The target is a DUF2169 domain-containing protein from Reyranella sp.

Target sequence: MIKKAILAPRNSQIVICDPGHEVEVPRWKRNANHASTDTCILMGCLMDADGPTHFKLGEIDEVDPGRPPAFQGELKTPTRKIALESVDGHTVLDAPVPHERTMIRVWTNHEREPDEVIVGFE

The binder is a nanobody, with this starting sequence: QVQLVESGGGLVRPGGSLRLSCAASGSSFSTYIMGWYRQAPGKQRELVARISITGQTLYADSVKGRFTISRDNAKNAVYLQMNSLKPEDTAVYYCNAKSLMGGYSNYWGQGTQVTVSS

Predicted starting complex, target first:
Amino acid sequence: MIKKAILAPRNSQIVICDPGHEVEVPRWKRNANHASTDTCILMGCLMDADGPTHFKLGEIDEVDPGRPPAFQGELKTPTRKIALESVDGHTVLDAPVPHERTMIRVWTNHEREPDEVIVGFE
Amino acid sequence: QVQLVESGGGLVRPGGSLRLSCAASGSSFSTYIMGWYRQAPGKQRELVARISITGQTLYADSVKGRFTISRDNAKNAVYLQMNSLKPEDTAVYYCNAKSLMGGYSNYWGQGTQVTVSS
Repeated sequence: MIKKAILAPRNSQIVICDPGHEVEVPRWKRNANHASTDTCILMGCLMDADGPTHFKLGEIDEVDPGRPPAFQGELKTPTRKIALESVDGHTVLDAPVPHERTMIRVWTNHEREPDEVIVGFE
Repeated sequence: QVQLVESGGGLVRPGGSLRLSCAASGSSFSTYIMGWYRQAPGKQRELVARISITGQTLYADSVKGRFTISRDNAKNAVYLQMNSLKPEDTAVYYCNAKSLMGGYSNYWGQGTQVTVSS
């Protein structure tokens, strides 16, 4: 099942995590548009003043646009849930996942300030 | 800086109720995501309930329909009403205040014990 949302997230970023688990928030590296720990992925997007970003969440096989991901990594999902959240704590999209560790791929349409962010899980 | 003090824990029989309170000191309470976490012996600390800056709530599946989180920004307080308590709810309950705006901030209270036993 594919879920979609359109919004301009506060601070021009989205948080990907298991919402029922404590997260270790990563530090941004210079010139990076994403950052991660074992429990939390931050993804930068279009400046909120410049317009909305289009988000998609689904299984990798359903959402893969046929190009290399901007980010790939394993996320701890001990409650077997994944969510895209704004920095003020609102759930944007969520889905159940089958395992307590989940492979995540993120595709974007621009290296900096993307306005399309596709999140795939497996 | 924020300091958090929990209260309202105790011993209760199965099916009973408790109301936890968390008093926050410090400025900017209304800008924090507030939450209740719990930790039972031998288990990882887990989210019980969370309330966003604007009042959106999130509950663990194991407590949905039994627990209610609320906040009162005028009193700098967050609450957890716990109904229909089960032995599985036995844990230390922690208040948490978190902000991802303007840099990461994360504060914890000292915890309050809840014991559900016959």

Numbering runs sequentially along each chain, not by an antibody scheme. The site centres on two stretches of the target: the loop from Pro19 to Val25, and the strand and loop from Glu85 to Thr91. Both mix acidic and hydrophobic side chains. All structures and outcomes here are computed predictions, not laboratory results.

Step 1 is Gln56Phe, in the binder's CDR2. In this variant, predicted recognition of the target is about the same. Both side chains lie against target His90, but the hydrogen bond to the target's Thr91 backbone disappears, apparently at little net cost. The starting design remains the baseline.

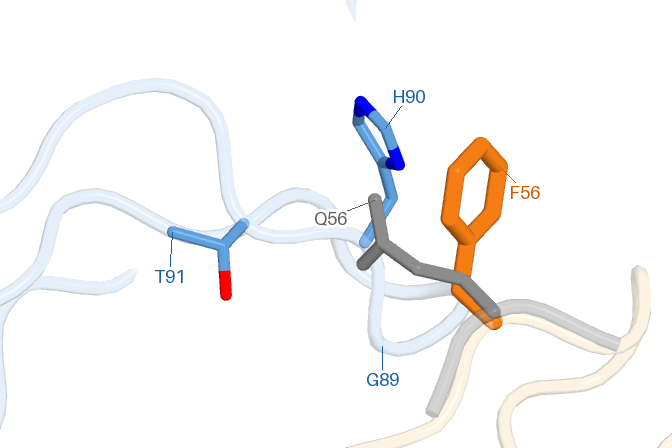
Gln56Phe beside target His90 and Thr91, with the old side chain gray, the new one orange and target residues blue. Dashes in these pictures mark polar contacts in a single prediction; the discussion ignores those that don't recur across predictions.

When it comes to step 2, Tyr104Phe in CDR3, modelled binding stays roughly where it was. Either ring touches target Val25, so the hydroxyl seems dispensable here. Binder Met101 gains contact with target Asn11, but the change is not kept.

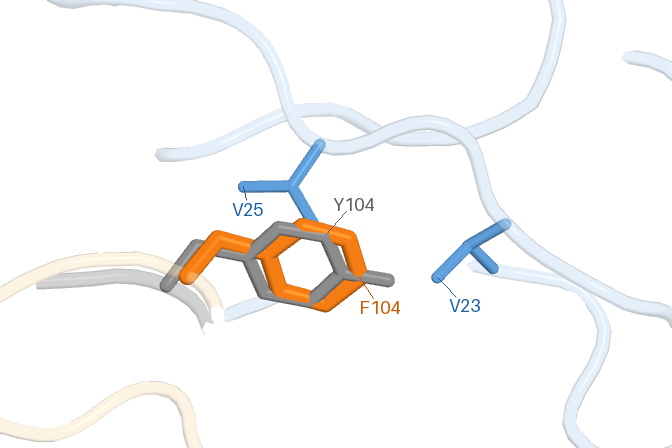
Tyr104Phe beside target Val23 and Val25.

Following step 3, Thr54Asn in CDR2, the complex shows essentially unchanged predicted binding. A hydrogen bond to target His90 gives way to one with target Asp88, seemingly an even trade. Thr54 stays.

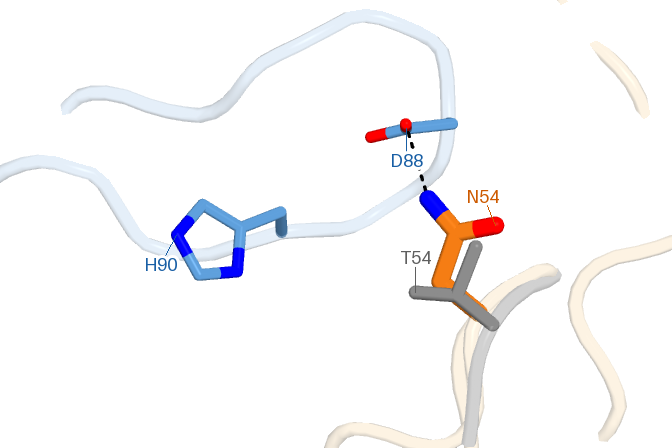
Thr54Asn with target Asp88 and His90.

When step 4 introduces Leu58Phe into CDR2, computed binding declines sharply. Leucine rests against target Pro19, whereas the variant cannot be placed reliably. The larger ring may not fit, though no contacts establish this. Leu58 stays.

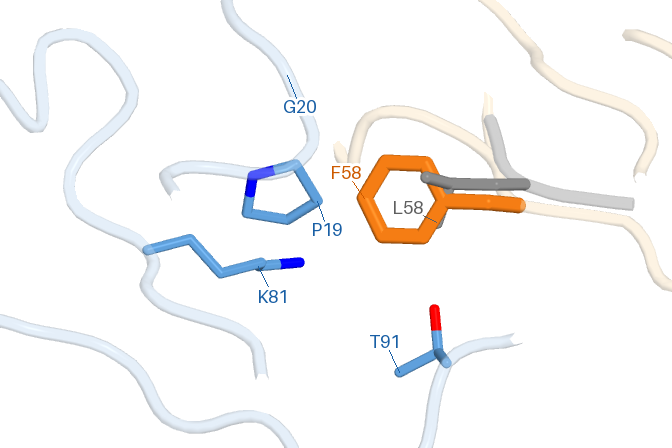
Leu58Phe near target Pro19, Gly20 and Lys81.

Given Ser52Lys in CDR2, the step 5 variant is expected to fall far short of the baseline. Serine sits against target Gly89 and hydrogen-bonds to target His90. Lysine yields no dependable arrangement, plausibly because so close an approach leaves no room for it. Ser52 stays.

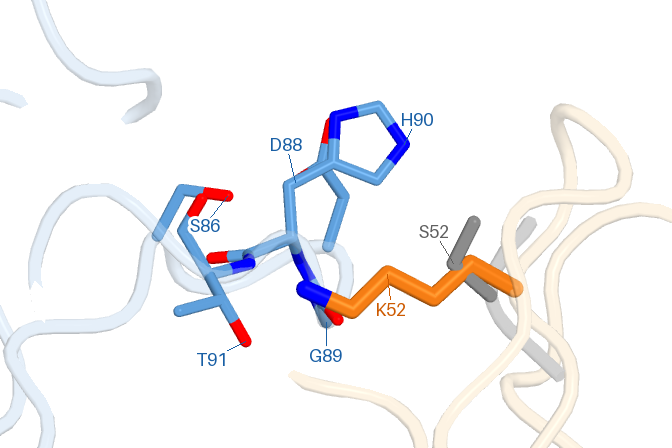
Ser52Lys overlaid on the earlier design's pose, near target Asp88, Gly89 and His90.

Step 6 is Leu100Glu, in CDR3. Predicted recognition is much poorer. Leucine contacts target Val25 and Val87. The variant's placement is uncertain, but burying a carboxylate between valines would strip away its water without supplying a partner. The change is dropped.

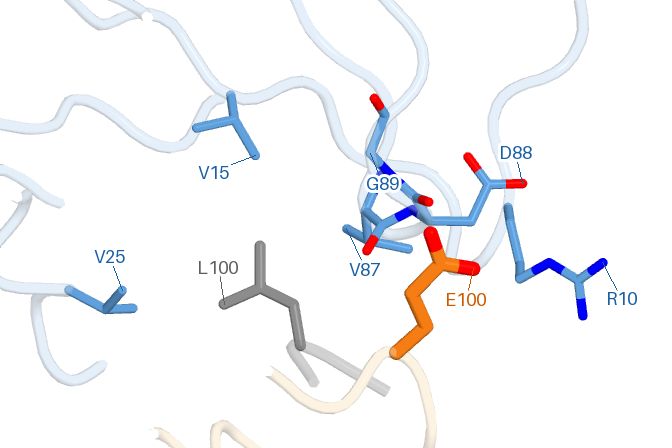
Leu100Glu overlaid on the earlier design's pose, near target Val15, Val25 and Val87.

With step 7, Ile53Thr in CDR2, modelled binding gets better. Isoleucine merely leans on target Asp88. Threonine hydrogen-bonds to that residue, and their backbones also form a hydrogen bond. A small hydroxyl-bearing side chain probably suits this acidic loop better than a hydrocarbon does. This becomes the baseline.

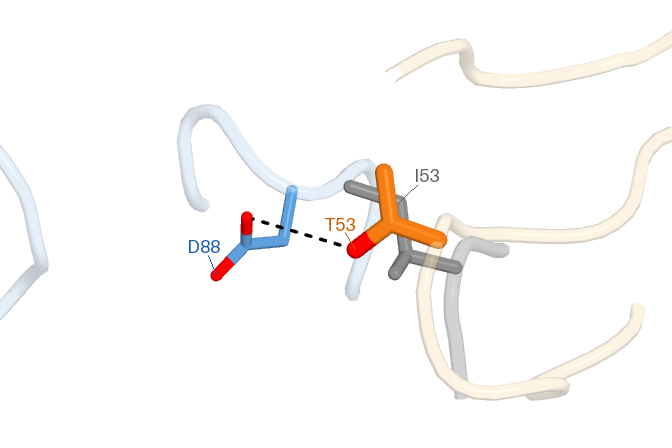
Ile53Thr beside target Asp88.

Following step 8, Leu100Tyr, the complex shows improved predicted binding. Tyrosine keeps target Val25 and Val87 and also reaches Val15 and Val23, suggesting that the ring covers this hydrophobic patch more fully. Binder Lys98 now touches target Val23, and binder Asn106 hydrogen-bonds to that valine's backbone, while the salt bridge from binder Asp61 to target Lys81 is lost. Tyr100 joins Thr53 in the baseline.

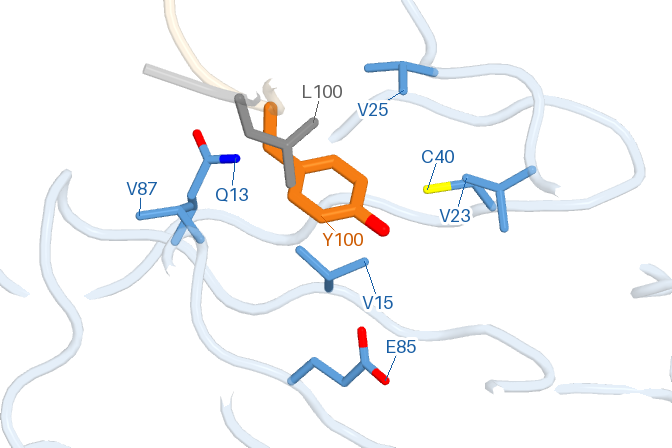
Leu100Tyr among target Val15, Val23, Val25 and Val87.

When step 9 introduces Tyr100Glu, computed binding declines steeply. No reliable complex emerges to replace the ring's contacts with the target valines. As in step 6, a charge seems ill suited to this nonpolar surface. Tyr100 stays.

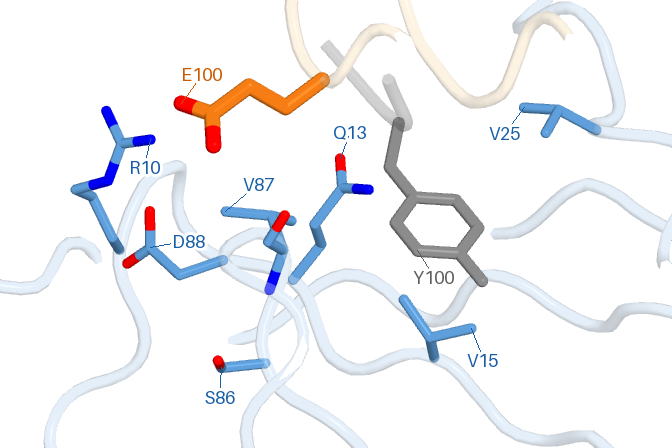
Tyr100Glu overlaid on the earlier design's pose, near target Val15, Val25 and Val87.

Given Ser52Ile, the step 10 variant is expected to bind far less well than the baseline. Its geometry is unresolved, but isoleucine cannot make serine's hydrogen bond to target His90. Since charged and hydrophobic replacements both fare badly, small size, the hydroxyl or both probably matter. Ser52 is retained.

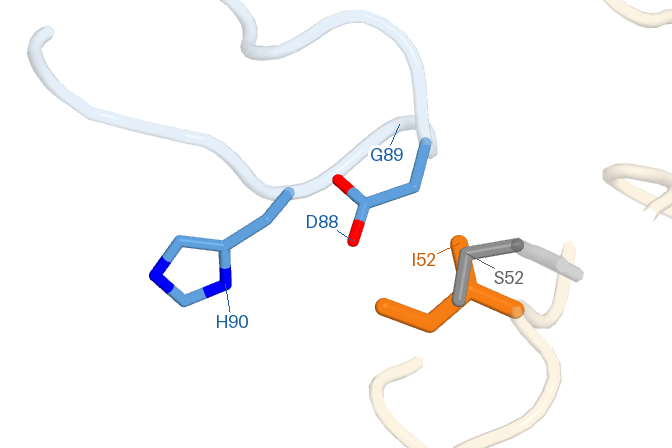
Ser52Ile beside target Asp88, Gly89 and His90.

Step 11 is Arg50Glu/Ser99Gly, spanning CDR2 and CDR3. Predicted recognition is far poorer. Arg50 forms a salt bridge with target Glu85 and a hydrogen bond to the target's Gly89 backbone, while Ser99 only grazes target Val25. The variant has no trustworthy placement. Repulsion from Glu85 is a likely cause, but glycine could also loosen CDR3, and the effects cannot be separated. Neither change is kept.

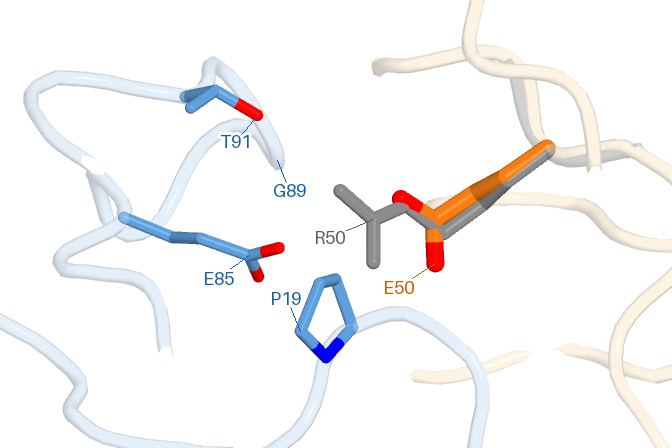
Arg50Glu overlaid on the earlier design's pose, near target Glu85 and Gly89.

As for step 12, Arg50Lys, modelled binding gets better. Lysine preserves the salt bridge to target Glu85, while its backbone partner on the target becomes Pro19 instead of Gly89. Binder Lys98 also gains contact with target Val25. These modest shifts do not clearly explain the gain. Lys50 enters the baseline.

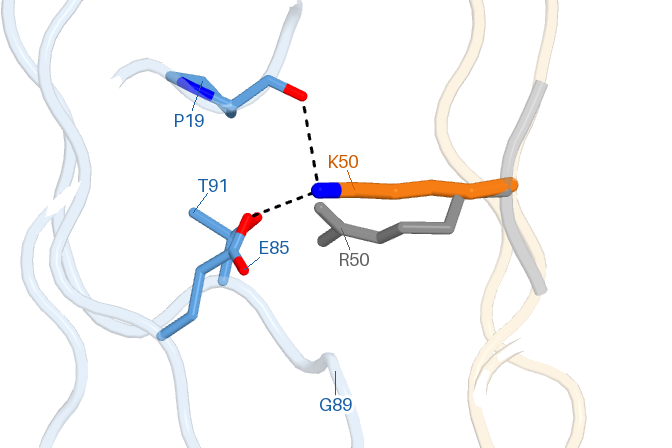
Arg50Lys with target Pro19, Glu85 and Gly89.

Following step 13, Tyr100Arg, the complex shows severely impaired predicted binding. In the baseline, tyrosine lies against target Val15, Val25, Leu42 and Val87, whereas arginine gives no convincing arrangement. The patch appears to disfavor either charge, even with acidic residues nearby. Tyr100 stays.

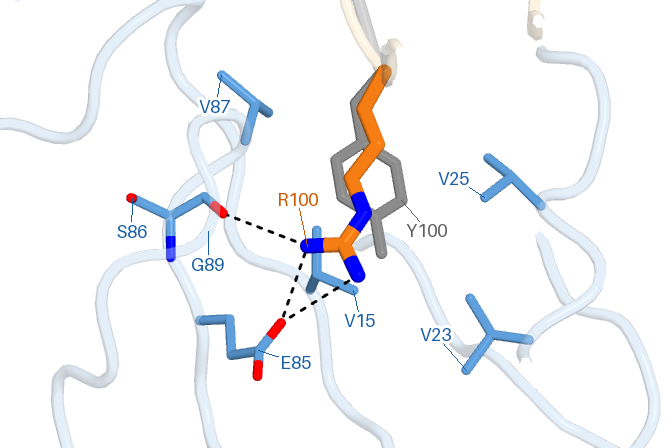
Tyr100Arg near target Val15, Val25, Glu85 and Val87.

When step 14 introduces Gln56Glu/Lys98Arg into CDR2 and CDR3, computed binding improves. Glu56 repeats glutamine's contacts with target His90 and the Thr91 backbone. Arg98 spans target Val23 and Val25, where the baseline's lysine touches only Val25. That broader contact may help, but neither change is tested alone. Both are carried forward.

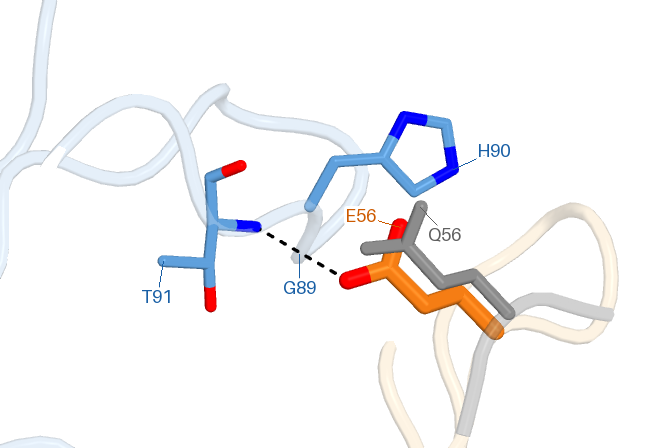
Gln56Glu beside target Gly89, His90 and Thr91.

Given Lys50Arg, the step 15 variant is expected to roughly equal the baseline in binding. Arginine keeps target Glu85 and Pro19 and adds a hydrogen bond to the target's Gly89 backbone. Among other shifts, binder Leu58 regains target Pro19, while binder Glu56 loses its bond to target Thr91. Lysine's earlier advantage thus seems to depend on context. Lys50 stays.

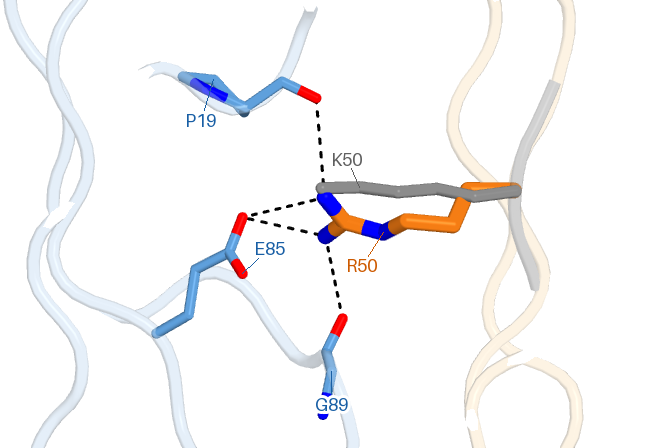
Lys50Arg with target Pro19, Glu85 and Gly89.

Step 16 is Thr53Gly/Tyr100Ile. In this variant, predicted recognition is much poorer. Glycine removes the side chain that bonds to target Asp88, and isoleucine replaces the ring covering the target's hydrophobic patch. With no reliable structure and neither change isolated, either or both could be responsible. The baseline stands.

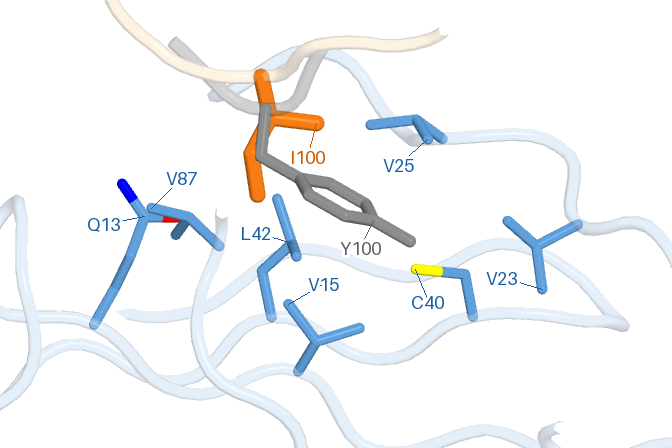
Tyr100Ile among target Val15, Val25, Leu42 and Val87.

When it comes to step 17, Met101Leu in CDR3, modelled binding stays about where it was. Both side chains touch target Arg10, Asn11 and Val87, so similar nonpolar bulk seems sufficient. Nearby, binder Tyr100 moves its backbone hydrogen bond from target Gln13 to Asn11, and binder Tyr104 trades target Arg27 for Gln13. Met101 is retained.

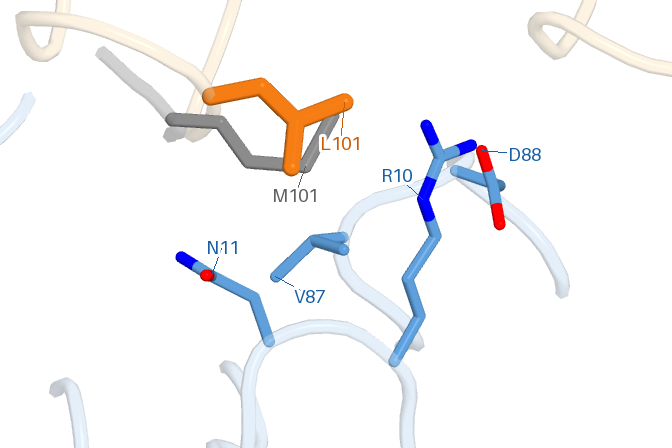
Met101Leu beside target Arg10, Asn11 and Val87.

The best design overall comes from step 14 and carries Arg50Lys/Ile53Thr/Gln56Glu/Lys98Arg/Leu100Tyr. It is predicted to bind far better than the start, and its interface is modelled with confidence.

Final sequence: QVQLVESGGGLVRPGGSLRLSCAASGSSFSTYIMGWYRQAPGKQRELVAKISTTGETLYADSVKGRFTISRDNAKNAVYLQMNSLKPEDTAVYYCNARSYMGGYSNYWGQGTQVTVSS

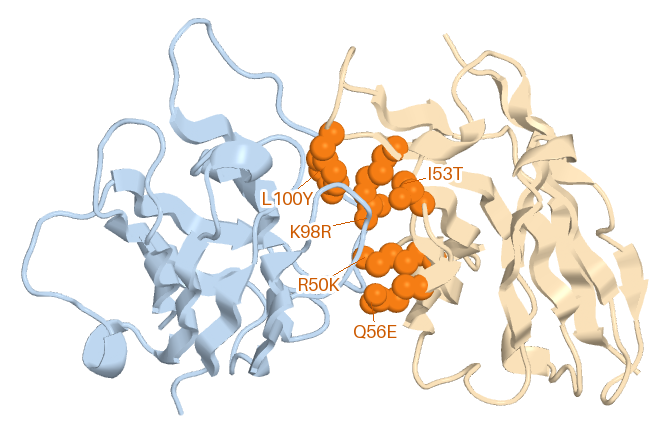
The final complex, with the target pale blue, the binder pale orange and side chains that differ from the start as orange spheres.

Against this target, the predictions favor a binder with polar contacts from CDR2 and hydrophobic packing from CDR3. In CDR2, that means lysine or arginine at 50 facing target Glu85, a small serine at 52 against target Gly89 and His90, and a hydrogen-bonding threonine at 53 beside target Asp88. In CDR3, it means tyrosine at 100 over target Val15, Val25, Leu42 and Val87. Binder Glu56 and Arg98 are favored as a pair. Framework Tyr37, Arg45 and Trp108 meet target Glu22 in both the starting and final designs, though their importance is untested.

Binder positions 54, 56, 101 and 104 tolerate the single replacements tried. The predictions disfavor either charge at 100, larger side chains at 52 and phenylalanine at 58. An acid at 50, glycine at 53 or 99, and isoleucine at 100 are also suspect, although the evidence against them comes only from paired changes.